Target, the LPS-assembly lipoprotein LptE from a Gammaproteobacteria bacterium: MTSWQKIRFLCSLIPFILLVSCDYKLRDTSAGLYDVKTSLYYKESSINRDFLGVLEKTLSPKRIYKNKSFDDTDLTLKILDHKITRYSASLGSGARTTEARIEYLLKINIRLTKQEKGIILEIKDQSSYSFDESKILAIEQVENELKKKFFTNSISRINFSLLRLLDENN

Starting design, an 81-residue minibinder: SAYDRMERMAEQTLSIELMLVFIRYRKAFRLSEKLLRMADEEARKTGDEAEGREVKREIRGTARLTERMAMAMMKELAAQQ

The two are predicted to dock like this:
Amino acid sequence: MTSWQKIRFLCSLIPFILLVSCDYKLRDTSAGLYDVKTSLYYKESSINRDFLGVLEKTLSPKRIYKNKSFDDTDLTLKILDHKITRYSASLGSGARTTEARIEYLLKINIRLTKQEKGIILEIKDQSSYSFDESKILAIEQVENELKKKFFTNSISRINFSLLRLLDENN
Amino acid sequence: SAYDRMERMAEQTLSIELMLVFIRYRKAFRLSEKLLRMADEEARKTGDEAEGREVKREIRGTARLTERMAMAMMKELAAQQ
């Protein structure tokens, strides 16, 4: 097989990389966070406990080691900053809030445990919603749904970053 | 570029399947880049510049096809959201 024939053969494999499923091993069909043991470091806070709850519900709790030094994990996540801030976005009669805005920040270090270098992912998001103090239960439901959406989006972005890190270290 | 557009799609999705299509496409893209460099090196070593140009044309054509396939797959998965 000549050198030119070798190059042409490898060229024919390019589209097959796209079509071959490396994920049909008989386990979880998801990749990334679903396949790795994770060390998670965080400061105790209400928002971090709620985030951990969503994370554990999304992943198996057995894959997450909380604030422990475990050297045999595959992934280290460190929450560097995590906050939700609520603002009055519009005022109506009598200076009552008629529209509220939530701003969300998650700053997290994502590192393969065996590597010295990781990445810092900074996730910022915001949303506005109608605010009527006479409808407290509806407001609480909206705010809880927004918080869950922010957490779910953050987990998805963390997973994409992990998939890129894993690909780069092949 | 199409690469950058597909990367942004993967960053903005909740679909792990869409993320994985992009990861596989990234591997295919890197292989195509490596093969272009190999074709250049082989042409310099052998002096066969005409064959080098033809092989590179084939690599770029195959890479463009793979790019169109990946974009179509990602758009289909995005539409299922």
């Amino acid at each position: 097989m000549t050198s030119w024939q070798k190059i042409r053969f490898l060229c024919s494999l390019i589209p097959f990389i796209l079509l071959v499923s490396c994920d049909y091993k008989l386990r979880d069909t998801s990749a990334g966070l679903y396949d790795v043991k994770t060390s998670l470091y965080y400061k105790e806070s209400s928002i971090n406990r709620d985030f951990l709850g969503v994370l554990e519900k999304t992943l198996s709790p057995k894959r997450i080691y909380k604030n422990k030094s475990f050297d045999d994990t595959d992934l280290t996540l460190k929450i560097l900053d995590h906050k939700i801030t609520r603002y009055s976005a519009s005022l109506g009669s009598g200076a009552r809030t008629t529209e509220a805005r939530i701003e969300y920040l998650l700053k997290i270090n994502i590192r393969l445990t065996k590597q010295e270098k990781g990445i810092i992912l900074e996730i910022k998001d915001q949303s506005s919603y109608s605010f009527d103090e006479s409808k407290i239960l509806a407001i609480e439901q909206v705010e809880n749904e927004l918080k869950k959406k922010f957490f779910t989006n953050s987990i998805s972005r963390i997973n994409f970053s992990l998939l890129r890190l894993l690909d780069e270290n092949n | 570029s199409a690469y950058d557009r597909m990367e942004r799609m993967a960053e903005q999705t909740l679909s792990i399947e869409l993320m994985l299509v992009f990861i596989r496409y990234r591997k295919a893209f890197r292989l195509s880049e490596k093969l272009l460099r190999m074709a250049d090196e082989e042409a310099r070593k052998t002096g066969d510049e005409a064959e080098g140009r033809e092989v590179k044309r084939e690599i770029r054509g195959t890479a463009r096809l793979t790019e169109r396939m990946a974009m179509a797959m990602m758009k289909e998965l995005a539409a299922q959201q």

The site has two main parts. Binder helices 2 and 3 hold the target's greasy N-terminal stretch, from Trp4 to Leu19, while helices 1 and 2 meet its C-terminal helix around Phe160, Arg164 and Asp167. All structures and binding effects here are computed, not measured.

## Variant 1

Problem: Binder Arg26 forms salt bridges with target Asp167 and Glu168. What does R26M do?

Solution: It is predicted to be neutral. Methionine only grazes target Arg164 and Asp167, so these bridges appear dispensable. The starting design remains the current lead.

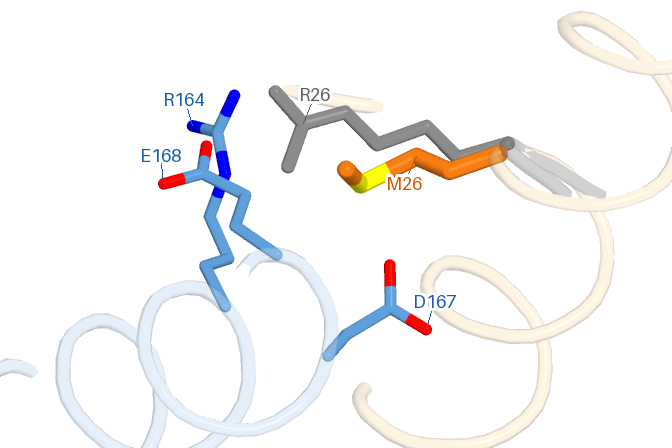
R26M near target Arg164, Asp167 and Glu168, with the old side chain gray, the new one orange and target residues blue. These views use one predicted model apiece and draw its polar contacts as dashes; the text counts only contacts that most of the models share.

## Variant 2

Problem: Binder Ala70 rests against target Leu18. How does A70G fare?

Solution: Predicted binding is unchanged, and Ala70 stays. Glycine hardly reaches that leucine, suggesting the methyl group contributes little.

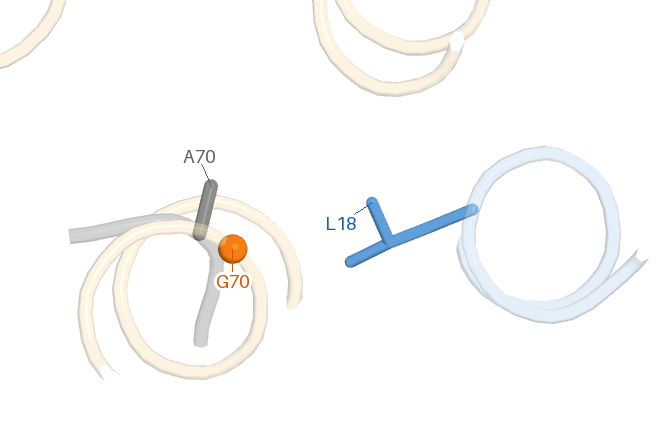
A70G beside target Leu18.

## Variant 3

Problem: Binder Ile16 packs against target Tyr34. What follows from I16D?

Solution: The modelled interaction gets weaker. Aspartate only brushes target Tyr34 and Asn159, and binder Arg26 loses its bridge to target Asp167. This short, charged side chain probably gives up packing without finding a polar partner.

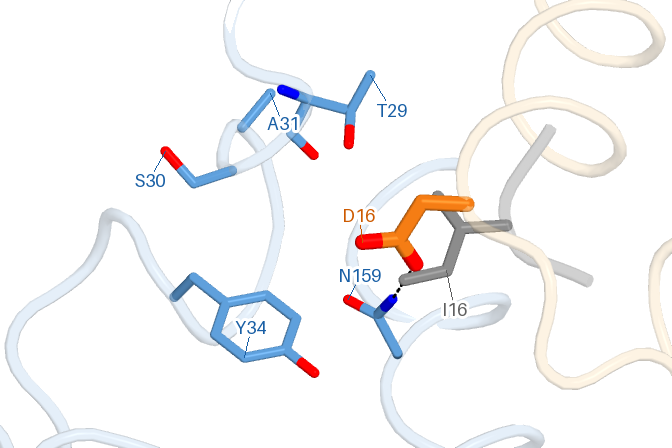
I16D among target Thr29, Ala31, Tyr34 and Asn159.

## Variant 4

Problem: Binder Ala70 sits on target Leu18. What is the effect of A70Q?

Solution: The substitution is predicted to be deleterious. Glutamine keeps the contact, but binder Ala10 and Met19 lose packing on the target's C-terminal helix. Since glycine is tolerated, extra bulk may be shifting the binder.

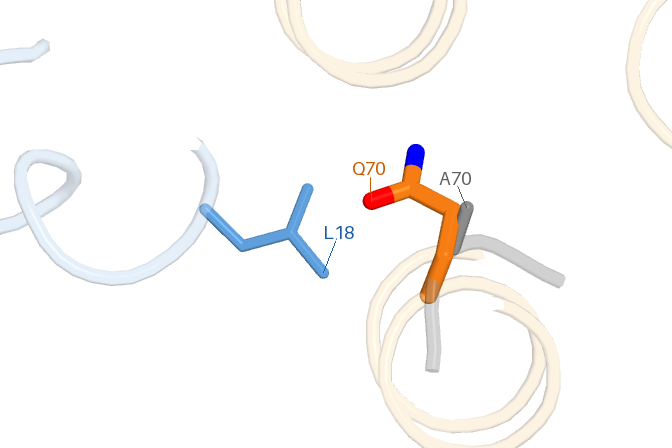
A70Q next to target Leu18.

## Variant 5

Problem: Binder Ala10 lies against target Phe160. How does A10I compare?

Solution: Predicted binding is weaker. Isoleucine still meets the ring, but contacts rearrange: binder Leu14 moves onto it, Glu11 leaves it, and Ile16 leaves target Tyr34. The larger side chain likely crowds a close fit.

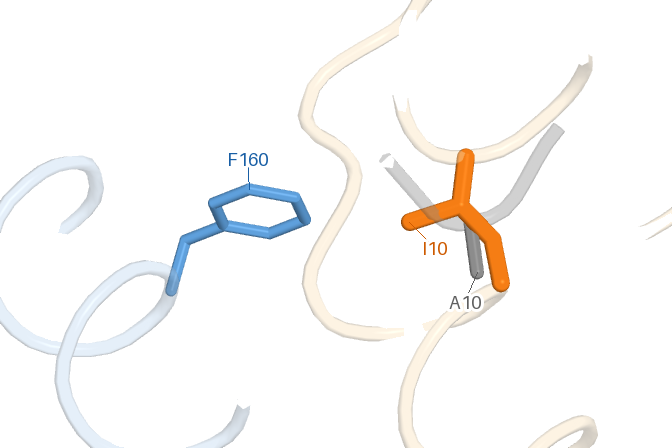
A10I at target Phe160, with the old binder laid onto the new pose.

## Variant 6

Problem: Binder Ala28 touches target Ile17. What happens with A28R?

Solution: The modelled interaction weakens. Arginine reaches target Ile14 as well, but binder Arg24, Leu31 and Ala70 lose contacts with target Ile17 or Leu18. A long, charged residue seems ill suited to this greasy patch.

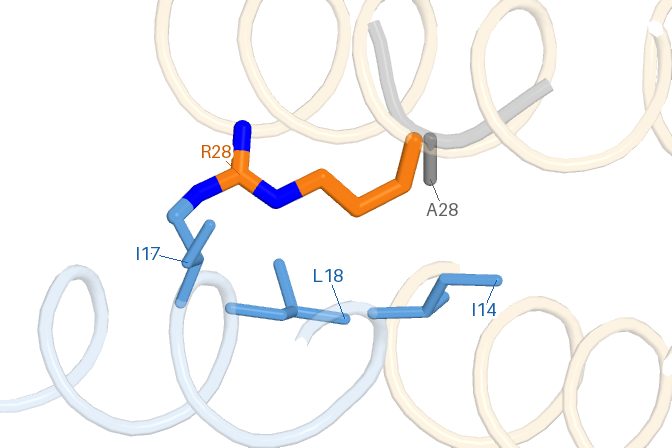
A28R against target Ile14, Ile17 and Leu18.

## Variant 7

Problem: Binder Thr66 contacts target Ile14 and Leu18. What does T66L do?

Solution: It is predicted to be deleterious. Leucine keeps the same partners, while binder Met19, Ile23 and Arg26 lose some packing on the target's C-terminal helix. The local contacts offer no explanation.

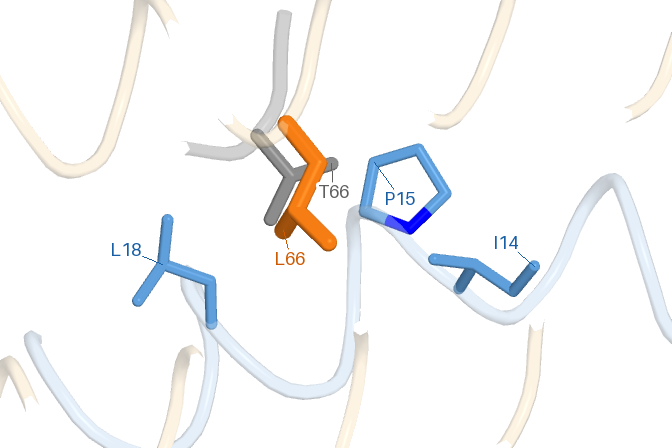
T66L near target Ile14, Pro15 and Leu18.

## Variant 8

Problem: Binder Glu54 only skims target Arg8. How does E54I fare?

Solution: Predicted binding stays level, so the current lead stands. Isoleucine is just as marginal, and the position is probably too peripheral to matter much.

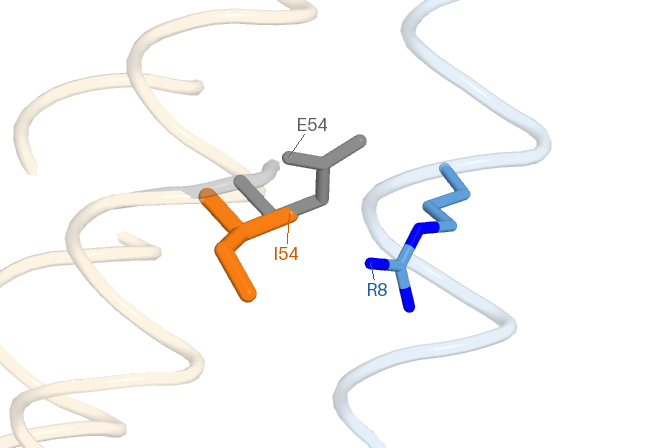
E54I near target Arg8.

## Variant 9

Problem: Binder Val55 nestles against target Trp4 and Ile7. What comes of V55I?

Solution: The substitution is predicted to be neutral and is not kept. Isoleucine retains target Trp4 and trades Ile7 for Arg8, apparently an even exchange.

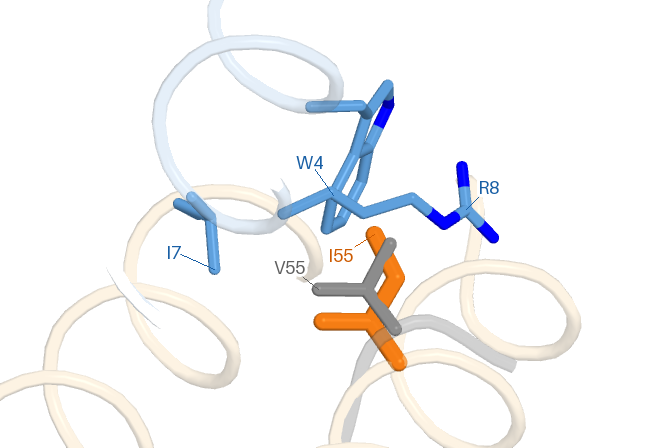
V55I among target Trp4, Ile7 and Arg8.

## Variant 10

Problem: Binder Thr62 packs against target Cys11, Ile14 and Pro15. What is the effect of T62E?

Solution: The modelled interaction gets stronger, and this variant becomes the current lead. Glutamate keeps target Cys11 and Ile14, presumably through its methylene groups, and binder Val55 now meets target Arg8. No salt bridge appears, leaving the gain largely unexplained.

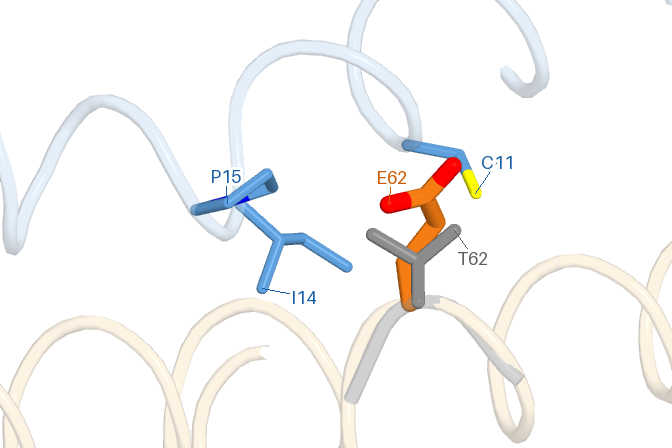
T62E beside target Cys11, Ile14 and Pro15.

## Variant 11

Problem: Binder Ile59 sits against target Cys11. How does I59W compare?

Solution: Predicted binding is much weaker. Tryptophan still touches the cysteine, but binder Met38 loses target Ile7 and binder Glu62 loses target Ile14. The bulky indole probably pries the surrounding packing apart.

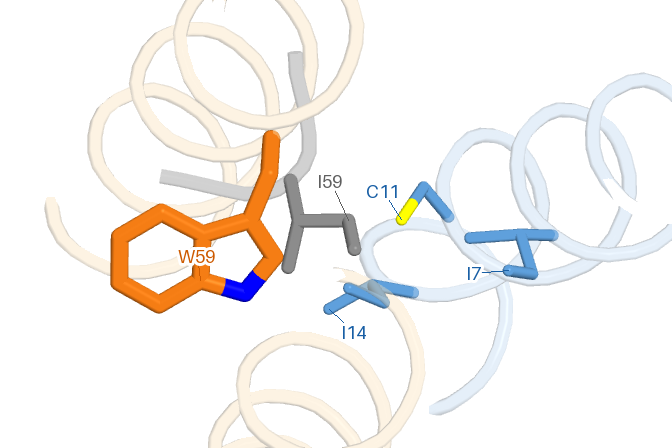
I59W near target Ile7, Cys11 and Ile14.

## Variant 12

Problem: Binder Met19 lies across target Ser156, Phe160 and Leu163. What follows from M19Q?

Solution: It is predicted to be beneficial and joins T62E in the current lead. Glutamine still packs on target Phe160, and hydrogen-bonds to Asn159 and to the side chain and backbone of Ser156. Nearby, binder Glu11 gains a salt bridge to target Arg157, and the backbone of binder Thr13 bonds to target Ser156. An amide likely suits this partly polar surface because it offers both a donor and an acceptor at roughly methionine's reach.

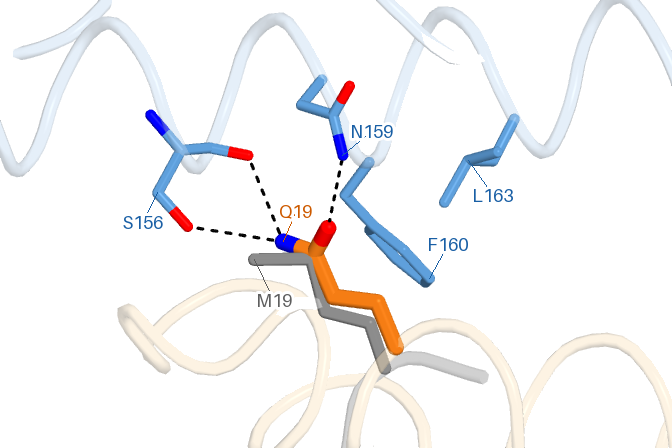
M19Q among target Ser156, Asn159, Phe160 and Leu163.

## Variant 13

Problem: Binder Gly52 makes only glancing contact with target Trp4. What does G52A do?

Solution: The modelled interaction gets weaker, even though alanine now packs against the ring. The contacts do not show why; perhaps the tryptophan needs the space glycine leaves.

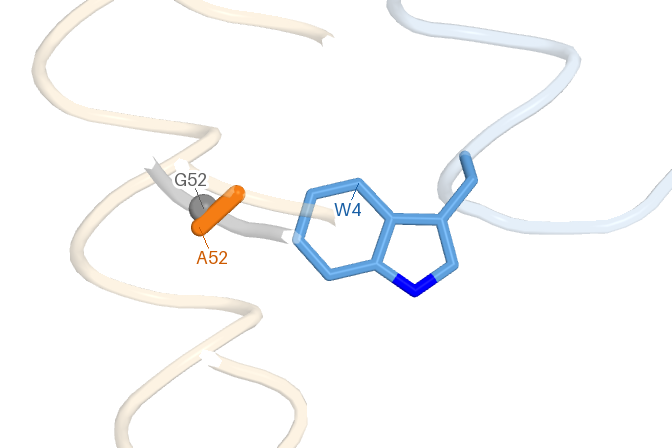
G52A beside target Trp4.

## Variant 14

Problem: Binder Ala10 still rests on target Phe160. What happens with A10L?

Solution: It is predicted to be strongly deleterious. Leucine touches the ring, but binder Glu7 loses that contact and its bridge to target Arg164, and binder Glu11 loses its bridge to target Arg157. Together with A10I, this suggests that bulk here displaces helix 1.

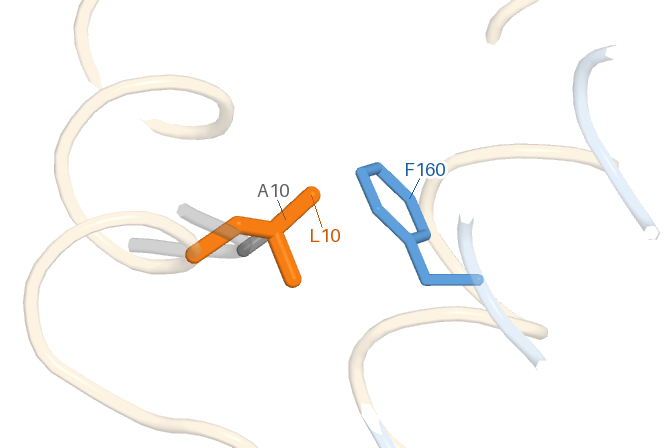
A10L at target Phe160, with the old binder laid onto the new pose.

## Variant 15

Problem: In the current lead, binder Ile16 just grazes target Tyr34 and Asn159. How does I16Q fare?

Solution: Predicted binding is stronger, and the substitution is carried forward. Glutamine packs against target Tyr34 and hydrogen-bonds to Asn159 and the backbone of Asp28. Aspartate, tried on an earlier lead, is shorter and cannot donate a hydrogen bond when charged, which may explain the contrast.

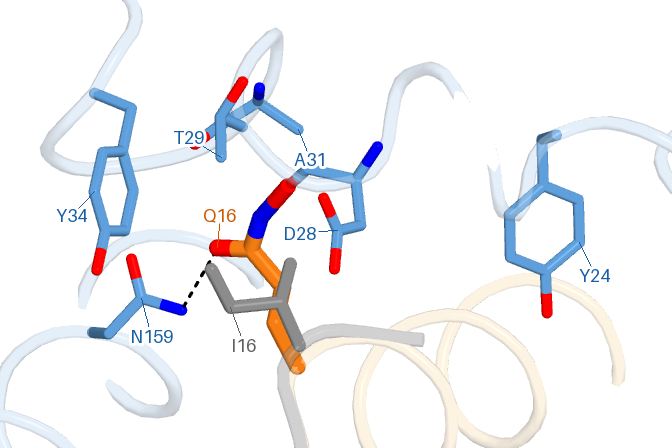
I16Q among target Asp28, Tyr34 and Asn159.

## Variant 16

Problem: Binder Glu42 hydrogen-bonds to target Ser3 and packs against Ser3 and Trp4. What comes of E42P?

Solution: The modelled interaction weakens. Proline keeps the packing but loses the hydrogen bond, and binder Lys27 loses its bridge to target Asp167. Lacking a backbone NH, proline may also distort helix 2.

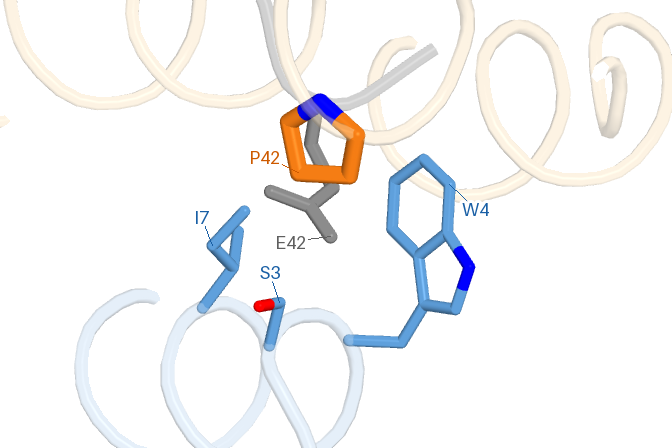
E42P near target Ser3, Trp4 and Ile7.

## Variant 17

Problem: Binder Leu35 fits against target Leu10, Cys11 and Ile14. What is the effect of L35M?

Solution: The substitution is predicted to be deleterious. Methionine also reaches target Ile7, but binder Met38 loses that residue and binder Thr66 loses target Ile14. The longer chain seems to compete with its neighbors.

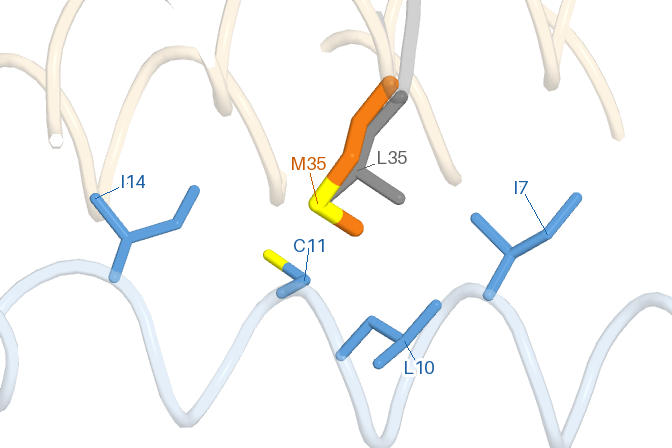
L35M against target Ile7, Leu10, Cys11 and Ile14.

## What the target wants

The best design carries T62E+M19Q+I16Q, and its predicted binding is far stronger than the starting design's: SAYDRMERMAEQTLSQELQLVFIRYRKAFRLSEKLLRMADEEARKTGDEAEGREVKREIRGEARLTERMAMAMMKELAAQQ

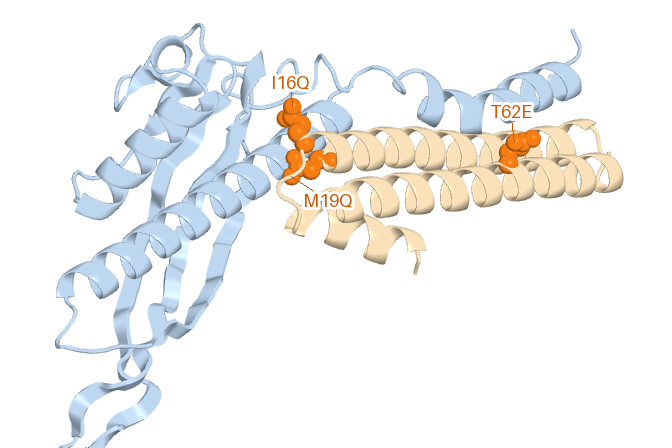
The final complex, with the target pale blue, the binder pale orange and side chains that differ from the start as orange spheres.

At the target's C-terminal helix and nearby loop, the predictions favor glutamine at binder positions 16 and 19, pairing with target Asp28, Ser156 and Asn159 while packing on Tyr34 and Phe160. They favor a small residue at binder position 10, where Ala10 lets neighboring Glu7 and Glu11 reach target Arg164 and Arg157. The salt bridges of binder Arg26 appear optional.

Along the target's greasy N-terminal stretch, they favor the existing close fit of binder Ala28, Leu35, Ile59 and Thr66, with valine or isoleucine at 55 and alanine or glycine at 70. Binder Gly52 suits the space beside target Trp4, and Glu42 supplies a hydrogen bond to target Ser3. Glutamate is preferred to threonine at binder position 62, for unclear reasons.

The predictions argue against aspartate at binder position 16, proline at 42, and added bulk at 10, 28, 52, 59, 66 or 70, most sharply leucine at 10 and tryptophan at 59. A new contact is worth little when it costs neighboring residues theirs.